# Side-chain replacements in a minibinder for a bacteriocin immunity protein

The target, a bacterial bacteriocin immunity protein: MDFTKEEKLLNAISKVYNEATIDDYPDLKEKLFLYSKEISEGKSVGEVSMKLSSFLGRYILKHKFGLPKSLIELQEIVSKESQVYRLSLI

The starting design, an 85-residue minibinder: SKPPTKAERILAAFLKMLLHRATSKIAKELGISRKEAFKHVAKIEKKVEKKIAKHLPQPKGNKYSAAQLDQVERMVLEEVEKVLA

Co-folded model of the target and the binder:
């Protein structure tokens, strides 16, 4: 199965980026674009997922109310990929 | 032959992100809604897709190079600047 971890992550990021309220969160918007570009340039899904998971964890804690389902879904994806990557380093 | 390659799917996803950024920029600069900005961006998407097909060689491997992605970003920015002029 060659269906891509890159594509899955990019689509999840794009779903959040498409939220009507995304312009209210410019720091989230900036990070999402940065990491989408890194994935598209071929940077490791695992490495990007670790960075994005860390950012989202802090962001979600800070902004507990009103978070869209798409952001929670993205967090789930990057948490899983981060765990897989950490295990592969052993 | 009909399904897009991995590289083409990744490029399409990247282009989608660029077009989303273009929508926000156009909405902000013209003082219009995102819905109205999407009308401009739909035209930009078609123009950029034609330029990609004409000028962006297919990659040999499973991804477009960073230089090719930069070229696509530039294509989008050029079209955005035409809208904002």
């Amino acid at each position: 199965m060659d269906f891509t971890k890159e594509e899955k992550l990019l689509n999840a990021i794009s779903k959040v980026y498409n939220e009507a309220t995304i312009d209210d969160y410019p720091d989230l918007k900036e990070k999402l674009f940065l990491y989408s570009k890194e994935i598209s340039e071929g940077k490791s899904v695992g490495e990007v997922s670790m960075k994005l998971s860390s950012f989202l964890g802090r962001y979600i804690l800070k902004h507990k109310f009103g978070l869209p389902k798409s952001l929670i879904e993205l967090q789930e994806i990057v948490s899983k990929e981060s765990q897989v990557y950490r295990l592969s380093l052993i | 032959s009909k399904p897009p390659t991995k590289a083409e799917r990744i490029l399409a996803a990247f282009l989608k992100m660029l077009l989303h950024r273009a929508t926000s920029k156009i909405a902000k600069e013209l003082g219009i809604s995102r819905k109205e900005a999407f009308k401009h961006v739909a035209k930009i998407e078609k123009k950029v897709e034609k330029k990609i097909a004409k000028h962006l060689p297919q990659p040999k491997g499973n991804k477009y190079s960073a230089a090719q992605l930069d070229q696509v970003e530039r294509m989008v920015l050029e079209e955005v600047e035409k809208v904002l002029a």

The site on the target is mostly helical. A hydrophobic patch of L10, I13, Y17 and F33 is bordered by polar S14, N18, S36 and S40 and charged E6, E7, D23, K37 and E41. The binder lays helix 1 across this surface, with further contacts from helices 2 and 3.

All structures and binding outcomes here are computed predictions, not measurements. Each mutant is compared with the parent, meaning the best design so far, and every replacement is in the binder.

## R to Y at position 9

What happens when tyrosine replaces this arginine in helix 1?

Result: The predicted effect is strongly negative, and the parent stays. Binder R9 lies against target E7 and forms a salt bridge with it. Neutral tyrosine cannot pair charges, which may explain the loss, but the mutant cannot be placed reliably on the target, so its contacts are unknown.

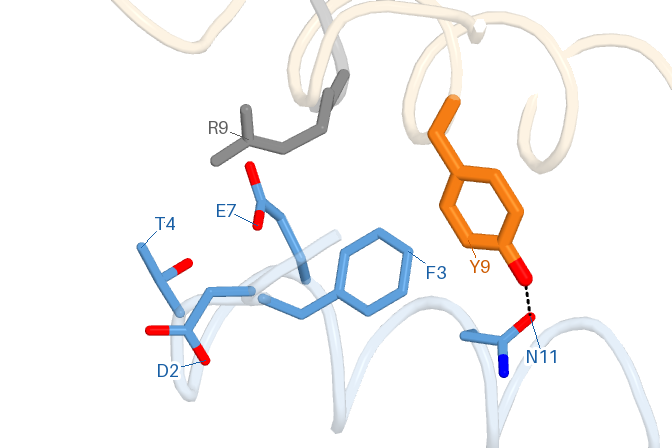
R to Y at position 9, with the old side chain gray, the new one orange, and target residues including D2, E7 and N11 blue. Dashes in these pictures mark polar contacts in a single prediction; the description keeps to bonds found in a majority of the models.

## K to Y at position 63

How does the binder fare with tyrosine in place of this loop lysine?

Result: A large positive effect is predicted, and this mutant becomes the parent. Lysine only grazes target E41 and G42, whereas tyrosine rests against both and against target E6, with which it hydrogen-bonds. A rigid ring with a polar tip seems well suited to this acidic edge. Elsewhere, binder R9 gains a hydrogen bond to the target D2 backbone, while binder E73 loses its salt bridge with target K37.

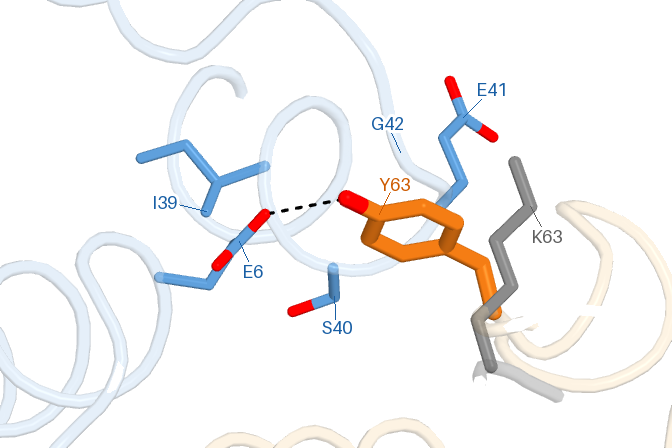
K to Y at position 63, with target E6, E41 and G42.

## M to W at position 17

What does tryptophan do at this position in helix 1?

Result: The predicted effect is sharply negative, so methionine stays. It nestles among target I13, Y17, F33 and S36. The bulky indole probably does not fit there, though the mutant yields no dependable bound structure to confirm it.

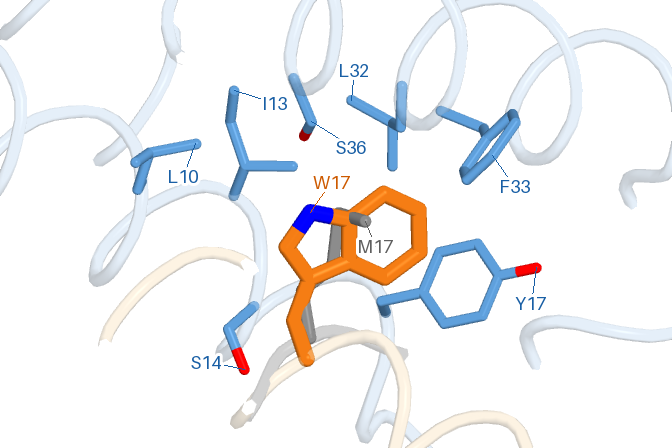
M to W at position 17, among target I13, Y17, F33 and S36.

## L to F at position 69

How does phenylalanine compare with leucine in helix 3?

Result: Its predicted effect is large and negative, and leucine is kept. Leucine touches target S40 and E41, while phenylalanine retains only S40. Binder A66 picks up target E41, but binder R34 loses its hydrogen bond to target N18. The flat ring may match this surface less closely.

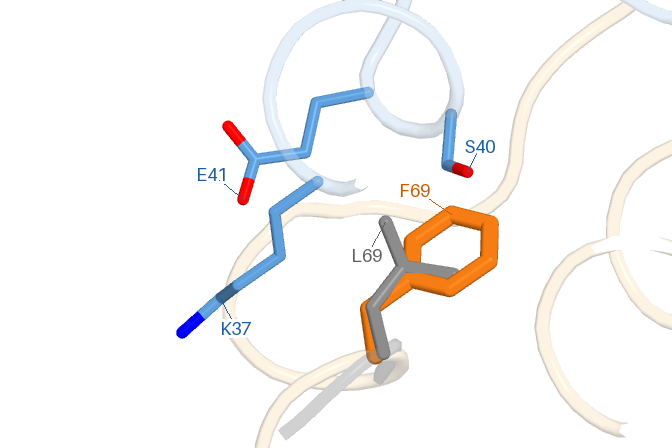
L to F at position 69, beside target K37, S40 and E41.

## I to N at position 10

What follows when this helix 1 isoleucine becomes polar asparagine?

Result: A strongly negative effect is predicted, leaving the parent in place. Isoleucine sits against target E6 and S40. Asparagine hydrogen-bonds to E6 and touches target L10 and S40, but binder A13 loses target L10 and binder F14 loses target S40. The new bond apparently cannot repay the disturbed nonpolar packing.

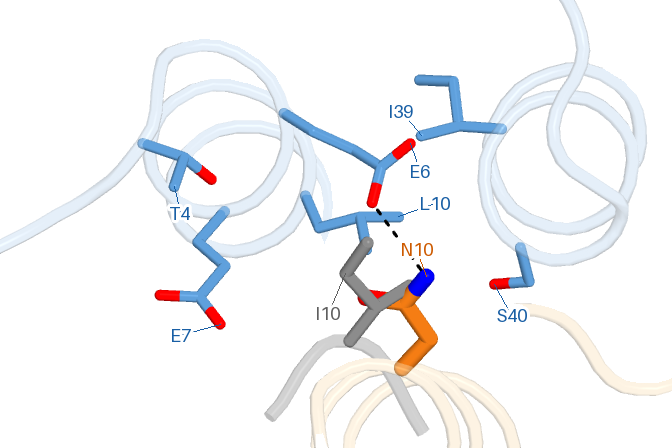
I to N at position 10, with target E6, L10 and S40.

## R to I at position 21

What comes of exchanging this helix 1 arginine for isoleucine?

Result: The predicted effect is positive, and I21 is carried forward. Both side chains lean on target Y17 and F33, and binder F14 actually loses contact with F33, so contacts alone do not explain the gain. An uncharged hydrocarbon may simply suit these aromatic rings better.

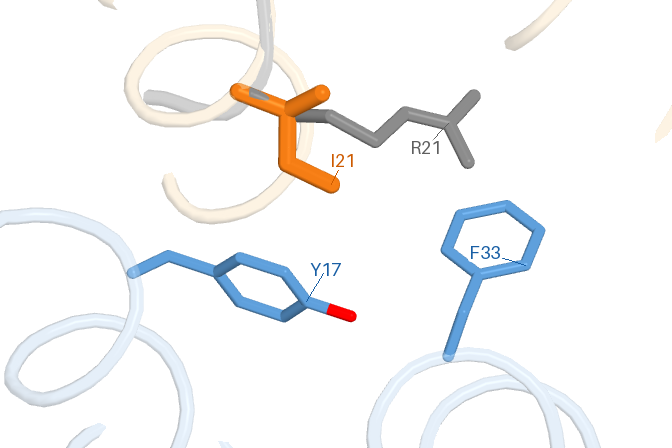
R to I at position 21, beside target Y17 and F33.

## Y to H at position 63

What does a smaller ring do in the binder's loop?

Result: Histidine has a negative predicted effect, so tyrosine remains. The hydrogen bond to target E6 and the contacts with target E41 and G42 survive, but the packing against E6 goes. This suggests that tyrosine contributes more than its hydrogen bond.

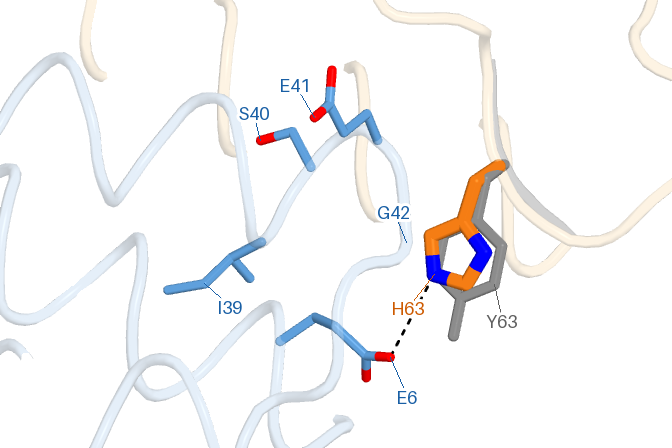
Y to H at position 63, with target E6, E41 and G42.

## M to F at position 17

How does phenylalanine fare in place of this methionine?

Result: The predicted effect is negative, and the parent stands. The ring keeps methionine's packing against target S14, Y17, F33 and S36 but loses I13, and nearby binder H20 parts from target S14. A rigid ring may be unable to settle as deeply into the patch.

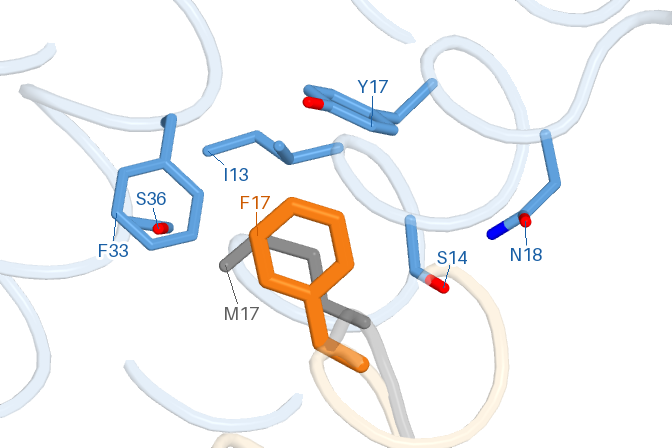
M to F at position 17, among target I13, S14, Y17 and F33.

## Y to T at position 63

What if the loop carries threonine, with its hydroxyl on a short side chain?

Result: The predicted effect is heavily negative, and tyrosine is retained. Threonine still touches target E41 and G42 and hydrogen-bonds to the E41 backbone. It loses all contact with target E6, probably because it is too short to span the gap.

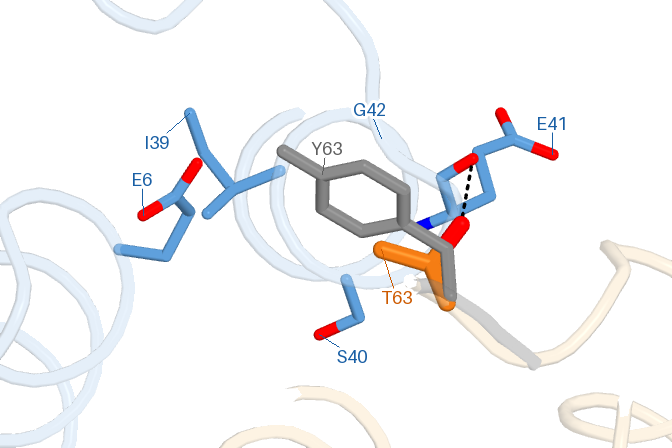
Y to T at position 63, with target E6, E41 and G42.

## F to A at position 14

What happens when this helix 1 phenylalanine is trimmed to alanine?

Result: A large negative effect is predicted, so the ring stays. Phenylalanine covers target K37 and S40, while alanine only brushes target L10 and S40. Binder M17 and H20 also lose their hydrogen bonds to target S14. The ring likely both buries surface and helps seat the helix.

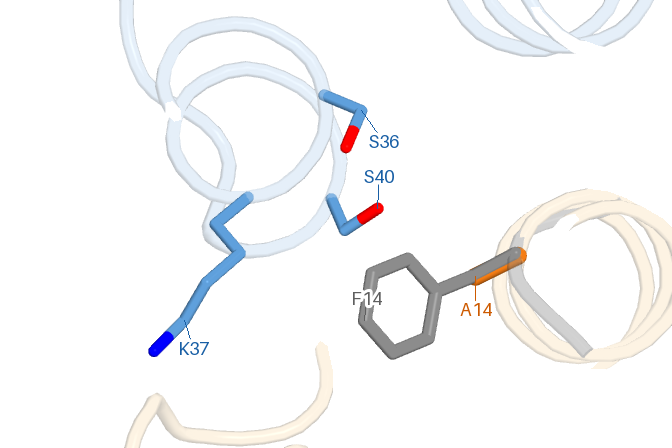
F to A at position 14, beside target S36, K37 and S40.

## F to Y at position 14

What does adding a hydroxyl to the same ring do?

Result: The predicted effect is about neutral, and the parent keeps phenylalanine. Tyrosine preserves the contacts with target K37 and S40 and adds S36. Target S14 gains a hydrogen bond with binder H20 but loses that with the binder M17 backbone. Taken with alanine, this suggests that the ring is the useful part.

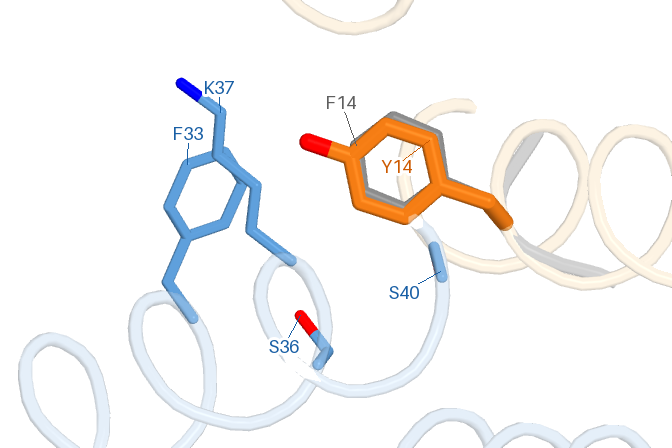
F to Y at position 14, beside target F33, S36, K37 and S40.

## A to T at position 13

How does helix 1 respond to threonine in place of alanine?

Result: The predicted effect is strongly negative, and alanine stays. Either residue touches target L10, but with threonine, binder M17 and H20 lose their hydrogen bonds to target S14. The larger, branched side chain may push the helix out of position where it runs close to the target.

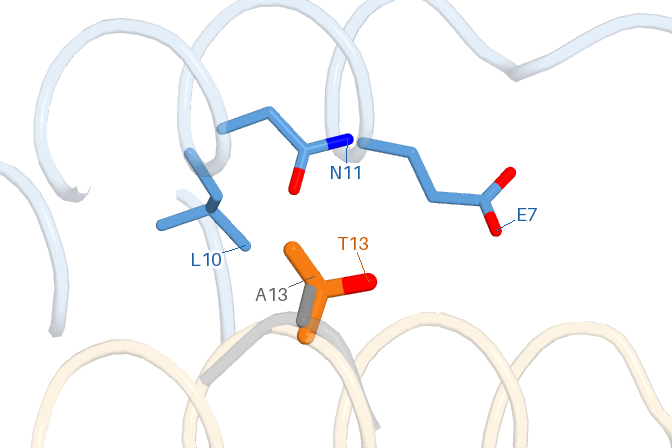
A to T at position 13, with target E7, L10 and N11.

## I to T at position 21

What changes when isoleucine gives way to smaller, more polar threonine?

Result: This replacement has a large negative predicted effect and is dropped. Isoleucine spans target Y17 and F33. Threonine keeps Y17 and forms a backbone hydrogen bond to target N18, but loses F33, while binder H20 shifts from target S14 toward N18. Nonpolar cover for the aromatic pair appears to matter more than the new polar contacts.

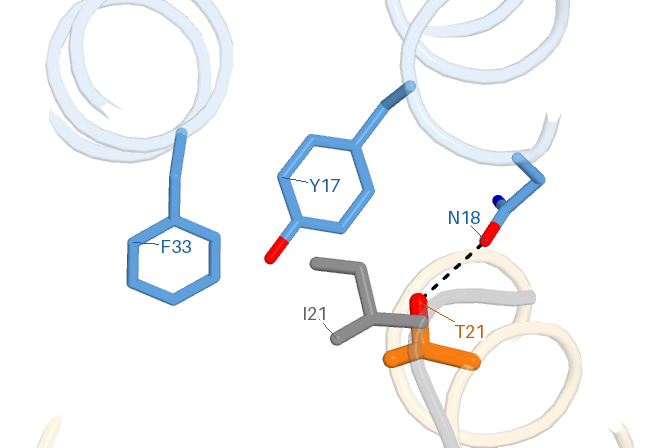
I to T at position 21, beside target Y17, N18 and F33.

## F to E at position 38

What does a negative charge do at this position in helix 2?

Result: Essentially no effect is predicted, and the parent is unchanged. Neither phenylalanine nor glutamate makes lasting contact with the target, which probably explains why so drastic a change in chemistry is tolerated.

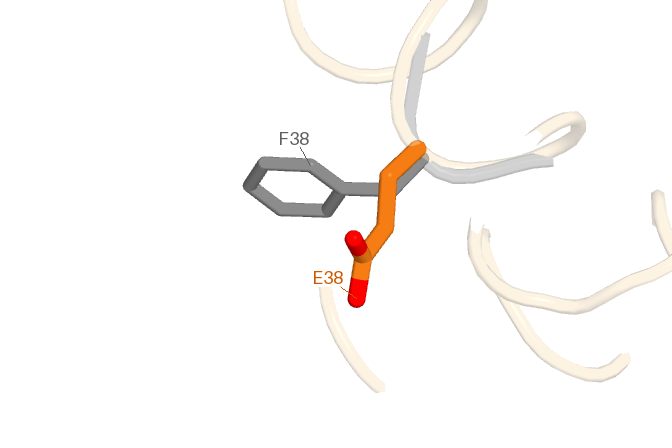
F to E at position 38, with no target residue close enough to be drawn.

## L to M at position 69

How does unbranched methionine compare with this helix 3 leucine?

Result: Its predicted effect is negative, so leucine remains. Methionine merely skims target S40 and E41, where leucine sits firmly, and binder M17 loses touch with target I13. Since phenylalanine also falls short, leucine's compact shape seems to count beyond hydrophobicity alone.

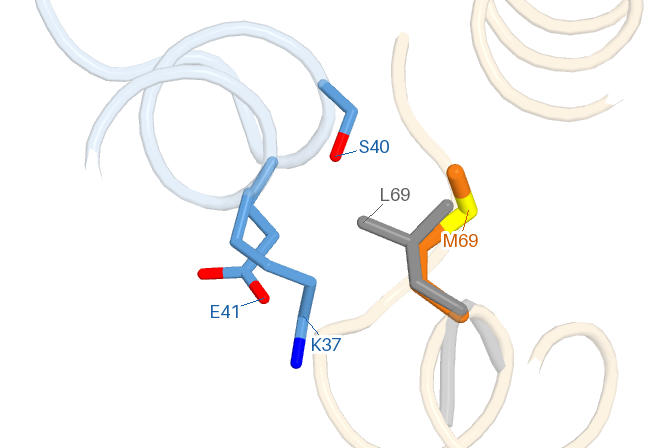
L to M at position 69, beside target K37, S40 and E41.

## E to L at position 73

What follows from replacing this helix 3 glutamate with leucine?

Result: The predicted effect is roughly neutral, and glutamate is kept. Both side chains touch target F33. In the mutant, binder F14 gains contact with that ring while binder I21 loses it, so the packing may just be redistributed.

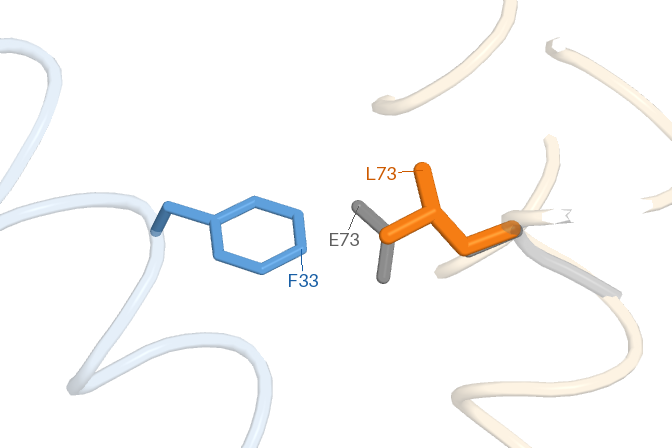
E to L at position 73, beside target F33.

## M to Q at position 17

What happens with glutamine, a polar side chain of about methionine's length?

Result: A negative effect is predicted, and the mutant is set aside. Glutamine stays against target Y17 and hydrogen-bonds to target S36, but gives up methionine's packing with target I13, S14 and F33. Burying an amide in this largely nonpolar patch probably costs more than the bond returns.

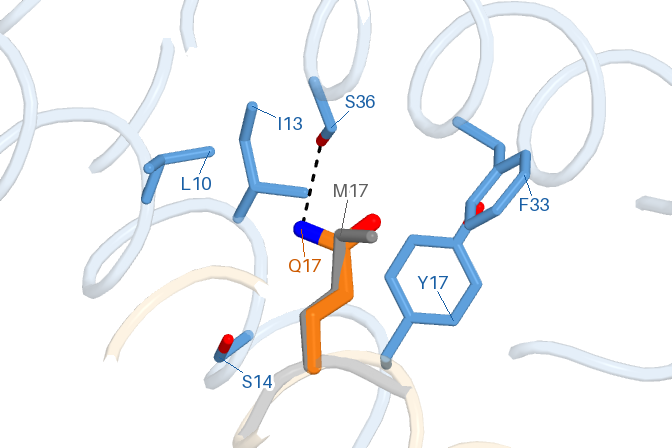
M to Q at position 17, among target I13, Y17, F33 and S36.

## M to I at position 17

What happens with branched, nonpolar isoleucine at the same position?

Result: The predicted effect is positive, making this mutant the parent. Isoleucine keeps target I13, S14 and Y17, adds L10, and lets go of F33 and S36, which binder F14 now covers. Binder R34 loses its contacts with target N18. Set against tryptophan, phenylalanine and glutamine, the outcome suggests that a compact aliphatic side chain fits best.

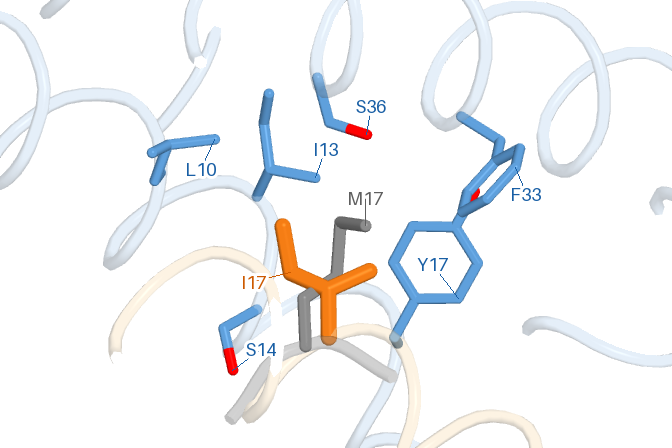
M to I at position 17, among target L10, I13, S14 and Y17.

## Y to Q at position 63

How does flexible glutamine fare in place of the loop tyrosine?

Result: The predicted effect is strongly negative, so tyrosine stays. Glutamine touches target E41 and G42 but neither bonds to nor lies against target E6, and binder R9 loses its hydrogen bond to the target D2 backbone. Histidine, which keeps the bond to E6, suffers less than glutamine or threonine, pointing to E6 as the important partner.

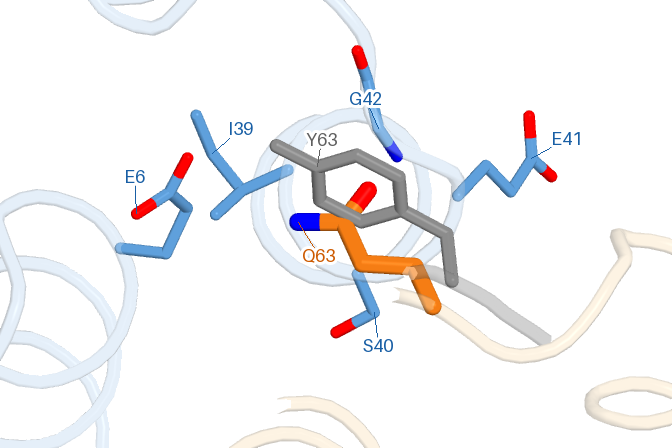
Y to Q at position 63, with target E6, E41 and G42.

## The resulting design

The best design overall: SKPPTKAERILAAFLKILLHIATSKIAKELGISRKEAFKHVAKIEKKVEKKIAKHLPQPKGNYYSAAQLDQVERMVLEEVEKVLA

It carries K to Y at position 63, R to I at position 21 and M to I at position 17. Its predicted binding is far better than that of the starting design, and its interface is modelled with confidence.

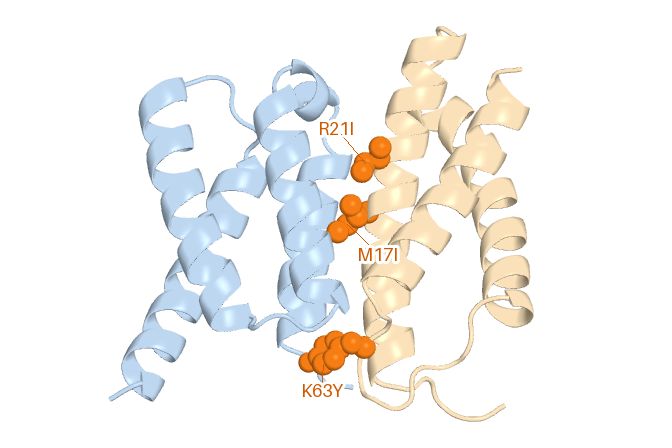
The whole final complex, with the target pale blue, the binder pale orange, and side chains that differ from the start as orange spheres.

## What does this target want from a binder?

The predictions favor a closely fitted, nonpolar face on binder helix 1. Position 17 does best with isoleucine against target L10, I13 and Y17, and position 21 with isoleucine across target Y17 and F33. Position 14 calls for an aromatic ring, either phenylalanine or tyrosine, over target K37 and S40. Small alanine is preferred at position 13, opposite target L10, and nonpolar isoleucine at position 10.

Around that core, the predictions favor binder R9 paired with target E7, binder Y63 reaching from target E41 and G42 to E6, and binder L69 against target S40 and E41. Binder positions 38 and 73 each tolerate the replacement tried.

In the binder, they disfavor aromatic rings at positions 17 and 69, methionine at 69, tyrosine at 9, alanine at 14 and smaller substitutes for tyrosine at 63. The polar replacements tried at positions 10, 13, 17 and 21 all weaken predicted binding, even where they add a hydrogen bond.